# Side-chain preferences of a nanobody against a DUF488 family protein

The target was a bacterial protein of the DUF488 family, possibly a single domain of it.

Target sequence: MTDIRIKRIYEDAAESDGYRALVDRLWPRGISKDRAQLDEWAKDLSPSDEMRKEFGHDEDAWPHFQKAYRQHLTAKACQERMRELLEAAGDGALTLLFAAKNEERNNAIVLKDALEDMKSP

Starting nanobody (VHH): QVQLQESGGGLVQPGGSLRLSCAASGFTISKSSAYWVRQAPEKGLEWVSTIYRDGSIKYYKDSVKGRFTVSRDNAKNTLYLQMNSLKPEDAAQYYCATYIPSPDGGKFYRGQGTQVTVSS

Co-folded model of the target and the binder:
Amino acid sequence: MTDIRIKRIYEDAAESDGYRALVDRLWPRGISKDRAQLDEWAKDLSPSDEMRKEFGHDEDAWPHFQKAYRQHLTAKACQERMRELLEAAGDGALTLLFAAKNEERNNAIVLKDALEDMKSP
Amino acid sequence: QVQLQESGGGLVQPGGSLRLSCAASGFTISKSSAYWVRQAPEKGLEWVSTIYRDGSIKYYKDSVKGRFTVSRDNAKNTLYLQMNSLKPEDAAQYYCATYIPSPDGGKFYRGQGTQVTVSS
Repeated sequence: MTDIRIKRIYEDAAESDGYRALVDRLWPRGISKDRAQLDEWAKDLSPSDEMRKEFGHDEDAWPHFQKAYRQHLTAKACQERMRELLEAAGDGALTLLFAAKNEERNNAIVLKDALEDMKSP
Repeated sequence: QVQLQESGGGLVQPGGSLRLSCAASGFTISKSSAYWVRQAPEKGLEWVSTIYRDGSIKYYKDSVKGRFTVSRDNAKNTLYLQMNSLKPEDAAQYYCATYIPSPDGGKFYRGQGTQVTVSS
């Protein structure tokens, strides 16, 4: 079963990260492709620009962002892409990379929870 | 133009062996992680094996461990799945797949598949 993790993209890449997928819509500032060592840029699984802007304007928006982003991820196209992420990682680690400083309230946490639900129908 | 072409399927008796090939063109297979999935009739896609970019890290579905080996020949730009001790439950259409990044995201590529049939 895939071991799903989250990690800030600014931390050094490690082999233990397994399959490394960036889940932000915008490319992180100051990170080269060589440093990122991405297996995938899962831009199509990231929150919409509208969701991202609403969350960034209001710190109390976290519960609403979680709900809106979870709903977005239920789309058939998103579900298929999520299955592809799990297949690419196999039984190894899947590390969801993100740029946000808040490691407890970010898009990667929401996507991780959705992927965990997919593993355990 | 990126393409993946699977071959090597066929009919084999239980306990037999097959080697599947996945020829890559339009990109360098060693630059990407790659994986094998299979689909039996009336079933969903099932993950089988993954080989990472560096080629030394490999994962297998529990039911195929010790029987299947994923490998890559960089000179031939080709991914392989050696299947030994085949069982009836291994019969399926087998696909190889990879993700190829681009400046504005990327795309998964999957071949047309090759059929493996196991019958006594």

The site was largely acidic, with target E15, D39, E40, E84, E87 and D91 lying alongside Y19 and small residues such as G18, A88 and A89. Numbering is sequential along each chain and follows no antibody scheme. All structures and effects on binding described here came from computation, and none was measured. Each variant carried one edit to the reference, the best design at that point, and was compared with it.

## CDR2 and CDR3 around target Y19, E40 and the E84–A89 helix

Y52S, in CDR2, was computed to be strongly unfavorable. Binder Y52 had rested against target G18 and hydrogen-bonded to the backbone of target Y19 and A89, whereas the serine variant could not be placed reliably. Serine probably offered too little nonpolar bulk to cover this patch.

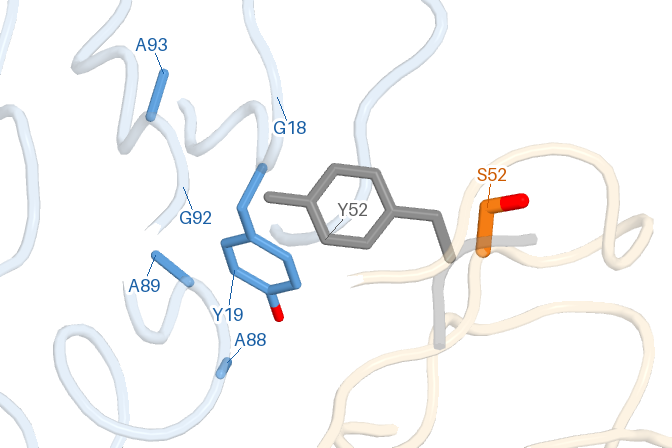
Y52S beside target G18, Y19 and A89, with the old side chain in gray, the new one in orange and target residues in blue. Dashes in these pictures mark polar contacts in a single prediction; the description keeps to bonds found in a majority of the models.

Predicted affinity was much lower with F108Y in CDR3. The phenylalanine had lain against target E84, and adding a hydroxyl left no dependable model of the complex. The position may not have tolerated a longer, more polar side chain.

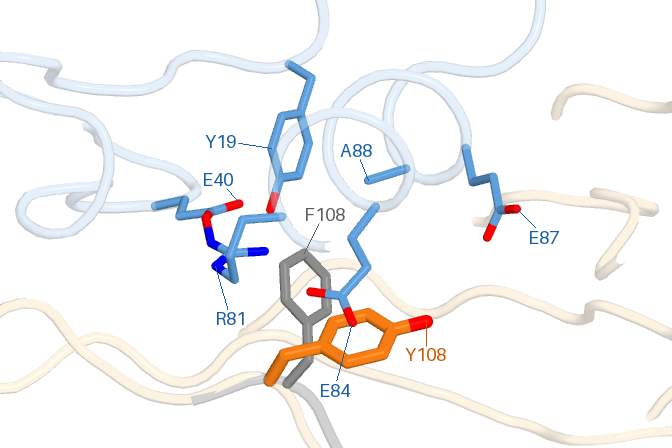
F108Y near target E40, R81 and E84.

With G105L, also in CDR3, the modelled interface deteriorated sharply. The glycine had only grazed target W41, so a lost contact hardly explained why the binding mode became uncertain. Leucine may have crowded the loop or restricted a backbone shape available to glycine.

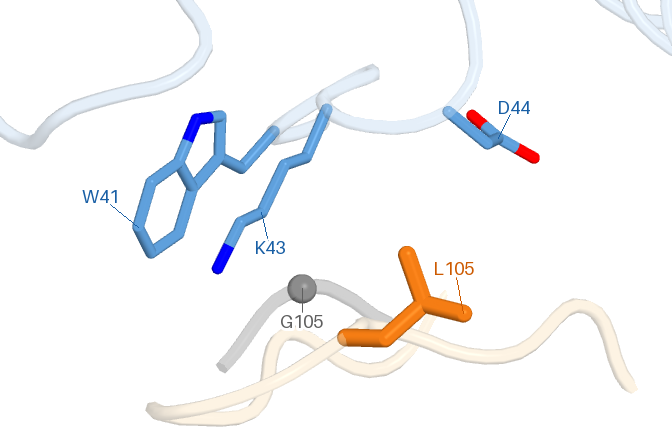
G105L with target W41, K43 and D44.

The CDR3 variant Y99F was far inferior by the score. Binder Y99 had packed against target E40 and hydrogen-bonded to the backbone of target W41. Phenylalanine kept the ring but yielded no convincing complex, which suggested that the hydroxyl helped to seat the loop.

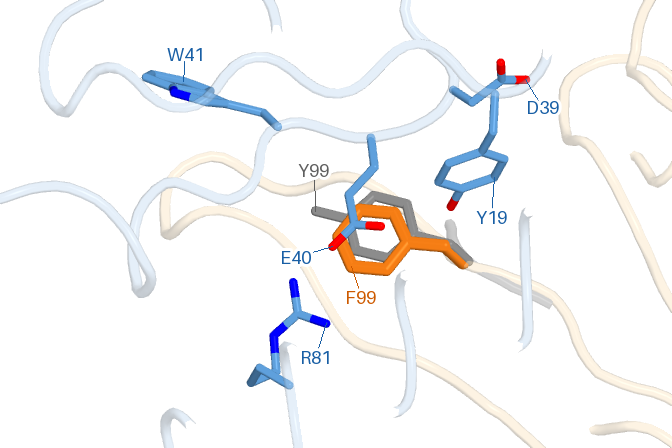
Y99F beside target D39, E40 and W41.

T50A, in CDR2, made predicted binding much weaker. The threonine had formed a hydrogen bond to the backbone of target E87, and with alanine the nanobody's placement was unresolved. Alanine lacks both the hydroxyl and the methyl branch of threonine, and either loss could have mattered.

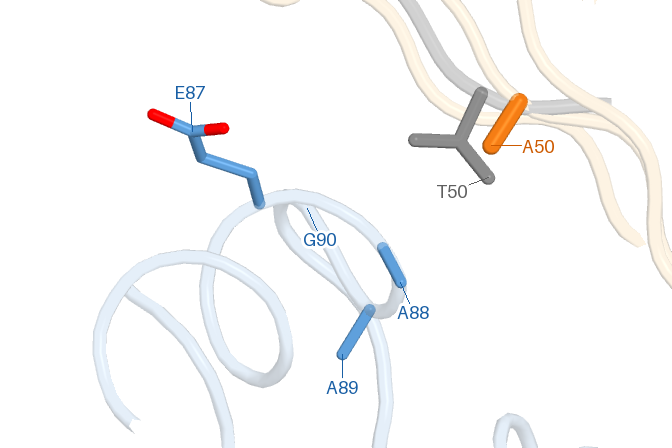
T50A next to target E87, A88 and A89.

Y52I raised predicted affinity greatly and replaced the starting design as the reference. Isoleucine gave up the tyrosine's hydrogen bonds but packed against both target G18 and Y19. Given the serine result, nonpolar fit appeared more important here than hydrogen bonding.

Neighboring contacts shifted as well. Binder T50 moved its hydrogen bond from the backbone of target E87 to that of A88, binder Y35 gained one to target E87, and binder S33 settled against target D39. Binder W47 lost its packing and hydrogen bond with target E87.

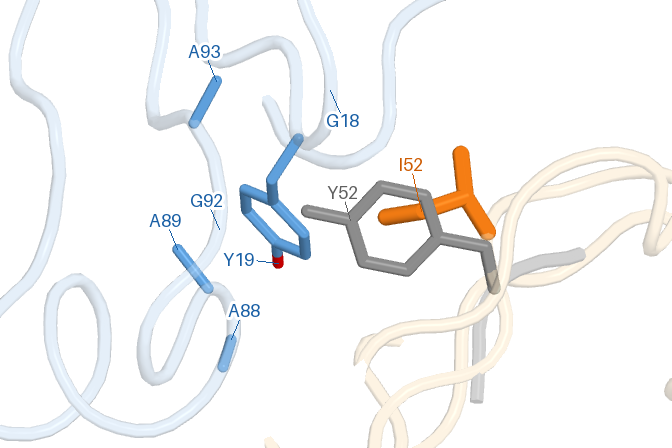
Y52I among target G18, Y19, A88 and A89.

On this new reference, Y99I was computed to be highly unfavorable. The tyrosine's only steady contact here was with target E40, which isoleucine retained while also reaching target E84. The contacts therefore did not explain the result, although both replacements at this position pointed to a preference for tyrosine.

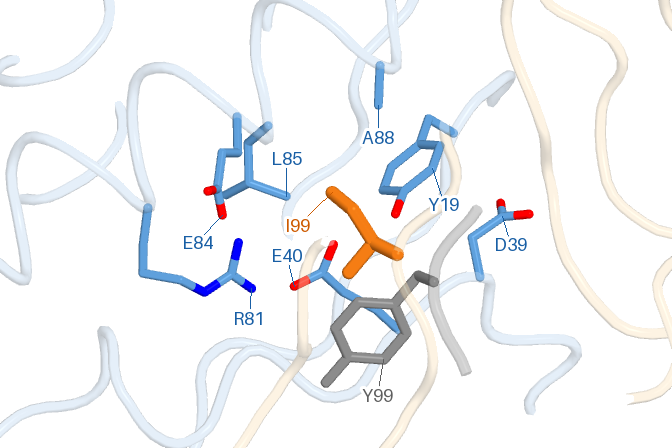
Y99I with target Y19, E40 and E84.

The modelled interface deteriorated markedly with Y59H in CDR2. Tyrosine had covered target G18 and G92, whereas histidine only brushed target A89 and G92, and binder V37 lost contact with target E87. Glycines leave the backbone exposed, and the larger, less polar ring probably covered it better.

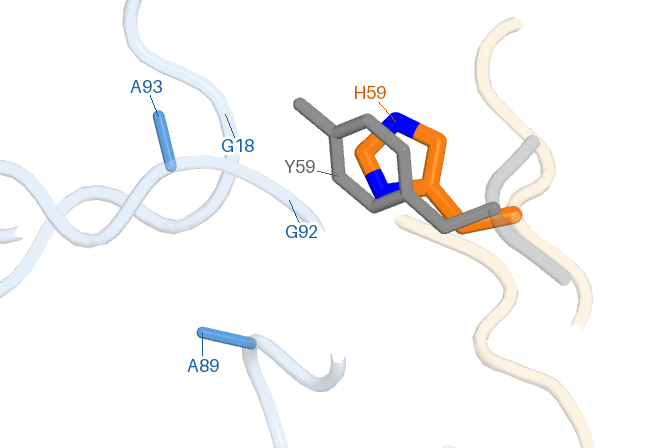
Y59H near target G18, A89 and G92.

## CDR1 against target E87 and A88

Y35V left predicted affinity essentially unchanged and was not carried forward. Binder Y35 had packed against target E87 and A88 and hydrogen-bonded to the former. Valine scarcely reached that glutamate, and binder S33 lost its packing against target D39, so these contacts seemed dispensable in this variant.

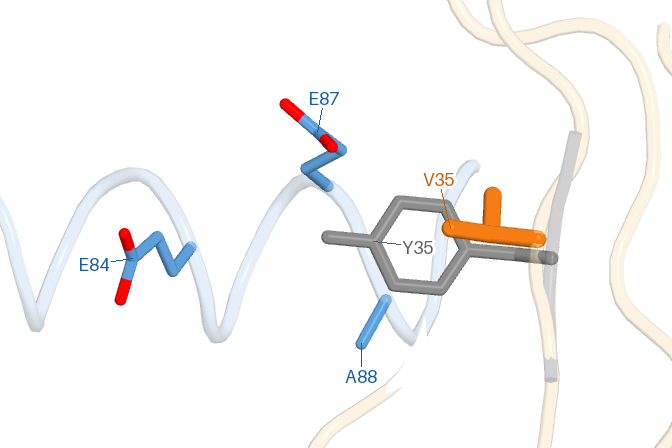
Y35V facing target E84, E87 and A88.

Y35M was far inferior to the reference by the score. Where tyrosine had engaged target E87 and A88, methionine gave no trustworthy bound arrangement. Since valine had been tolerated, the cause may have been methionine's long, flexible chain more than the missing ring.

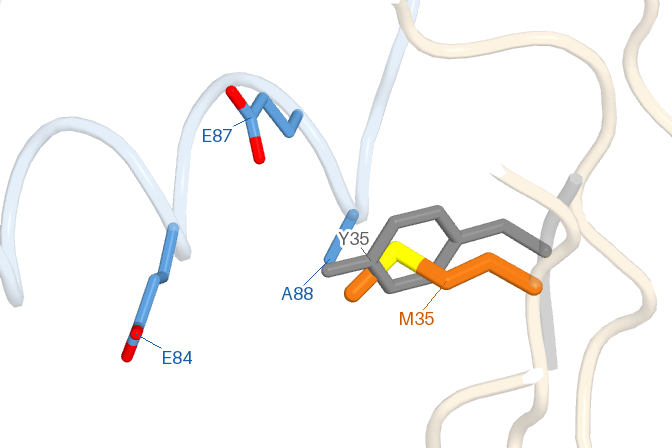
Y35M beside target E84, E87 and A88.

Predicted binding was weaker with Y35F. The ring still lay against target E87 and A88, but the hydrogen bond disappeared, as did the contact of binder V37 with target E87. Valine had also lacked that bond, so the cost perhaps came from placing a large, wholly nonpolar ring beside a carboxylate.

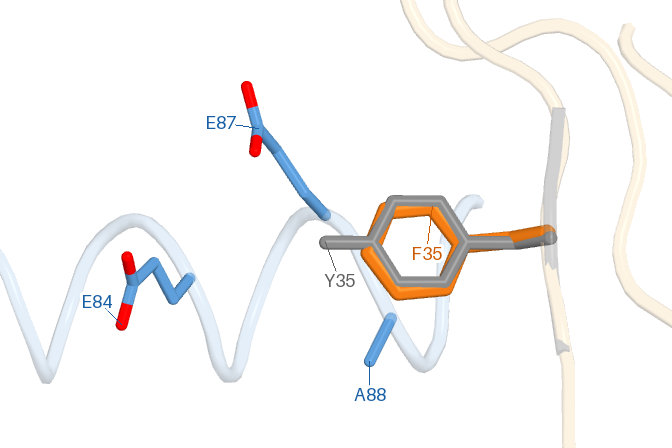
Y35F with target E84, E87 and A88.

## CDR contacts with charged target side chains

D104F, in CDR3, was computed to be about neutral, and the reference was retained. The aspartate had made only glancing contact with target K43, and phenylalanine found no lasting partner. Binder S33 also lost its packing against target D39. The edited side chain probably lay too far out to contribute much.

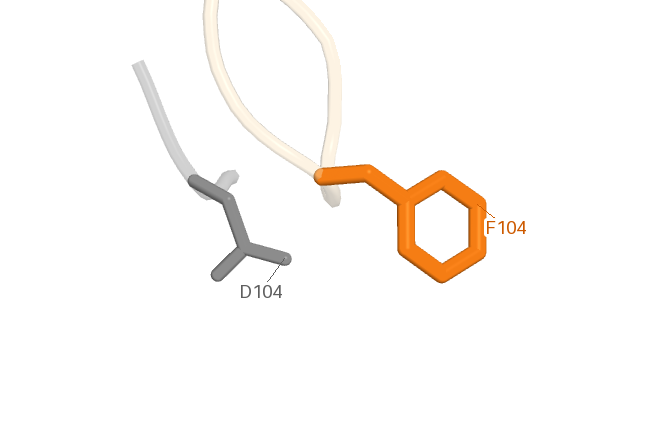
D104F with the old binder laid onto the new pose and no target residue close enough to be drawn.

The CDR2 variant I57L was comparable by the score and was not adopted. Both isomers rested against target E15, consistent with a position tolerant of either shape. Binder S56 gained a hydrogen bond to that glutamate, while binder S33 ceased to pack against target D39.

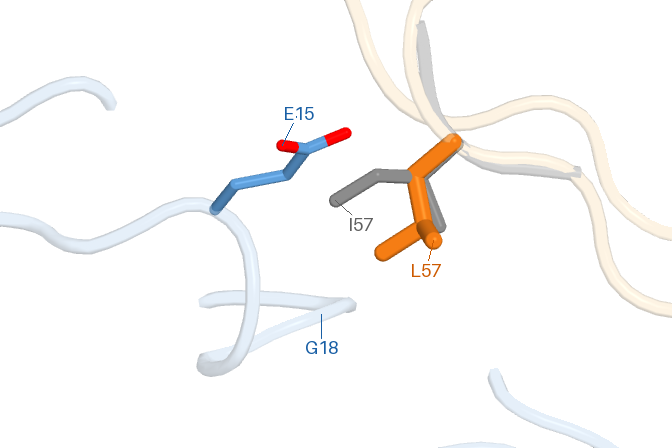
I57L next to target E15 and G18.

With F108V the modelled interface improved, and this variant, still carrying Y52I, became the reference. Valine preserved the contact with target E84. Elsewhere, binder S56 gained a hydrogen bond to target E15 and binder Y35 lost its bond to target E87. Taken with F108Y, this suggested that a compact nonpolar side chain fitted beside the helix better than an aromatic ring.

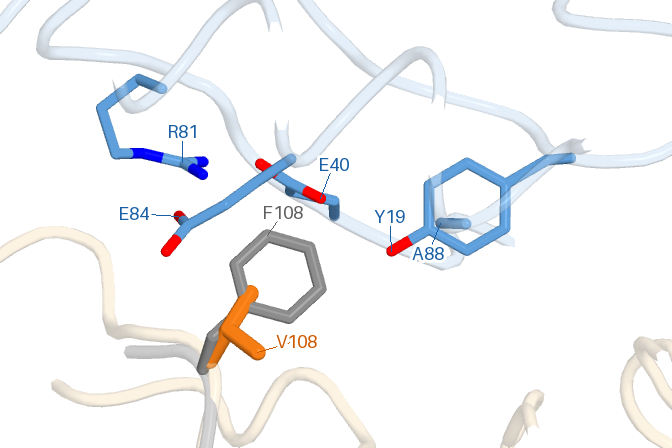
F108V among target E40, R81, E84 and A88.

S33N, in CDR1, gave much lower predicted affinity. Serine had sat against target Y19 and hydrogen-bonded to target D39, but the asparagine variant had no well-defined binding mode. Asparagine can also donate hydrogen bonds, so its larger size or different geometry was the likelier problem.

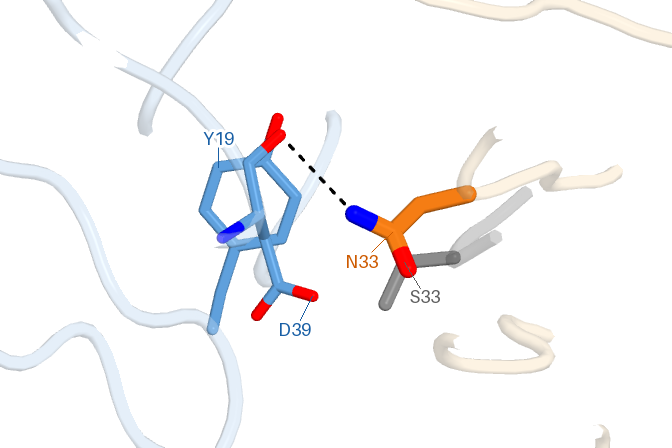
S33N beside target Y19 and D39.

## The interface as a whole

The best design was Y52I+F108V. Its predicted binding was far stronger than that of the starting nanobody, and its interface was modelled with confidence.

Final sequence: QVQLQESGGGLVQPGGSLRLSCAASGFTISKSSAYWVRQAPEKGLEWVSTIIRDGSIKYYKDSVKGRFTVSRDNAKNTLYLQMNSLKPEDAAQYYCATYIPSPDGGKVYRGQGTQVTVSS

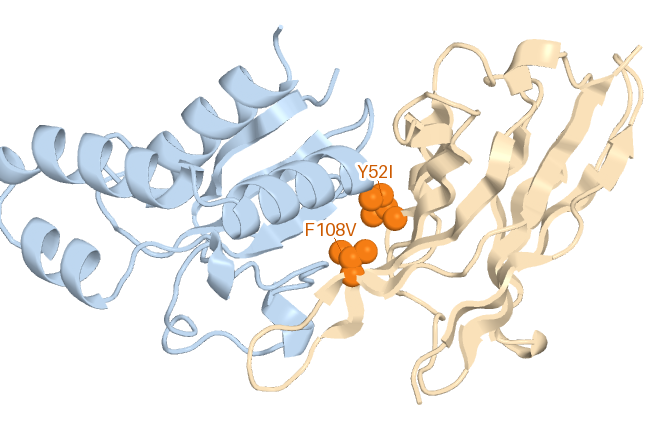
The final complex, with the target in pale blue, the binder in pale orange and the side chains from Y52I+F108V as orange spheres.

The predictions favored branched aliphatic side chains at two binder positions: I52 against target G18 and Y19, and V108 against target E84. They also favored small hydroxyl-bearing residues at binder S33 and T50, which bonded to target D39 and the target A88 backbone, respectively. Tyrosine was preferred at binder position 59, over target G18 and G92, and at 99, beside target E40 and W41. Binder R53 and R110 formed salt bridges with target D39 and E87, respectively, although neither arginine was varied.

Binder positions 35, 57 and 104 accepted valine, leucine and phenylalanine, respectively, without predicted gain. The computations argued against enlarging binder S33 or G105, removing the hydroxyl from binder T50 or Y99, and using methionine or phenylalanine at 35, serine at 52, histidine at 59, isoleucine at 99 or tyrosine at 108. Although the site was acidic, both predicted gains came from replacing an aromatic ring with a smaller nonpolar side chain, and that exchange helped only at particular positions.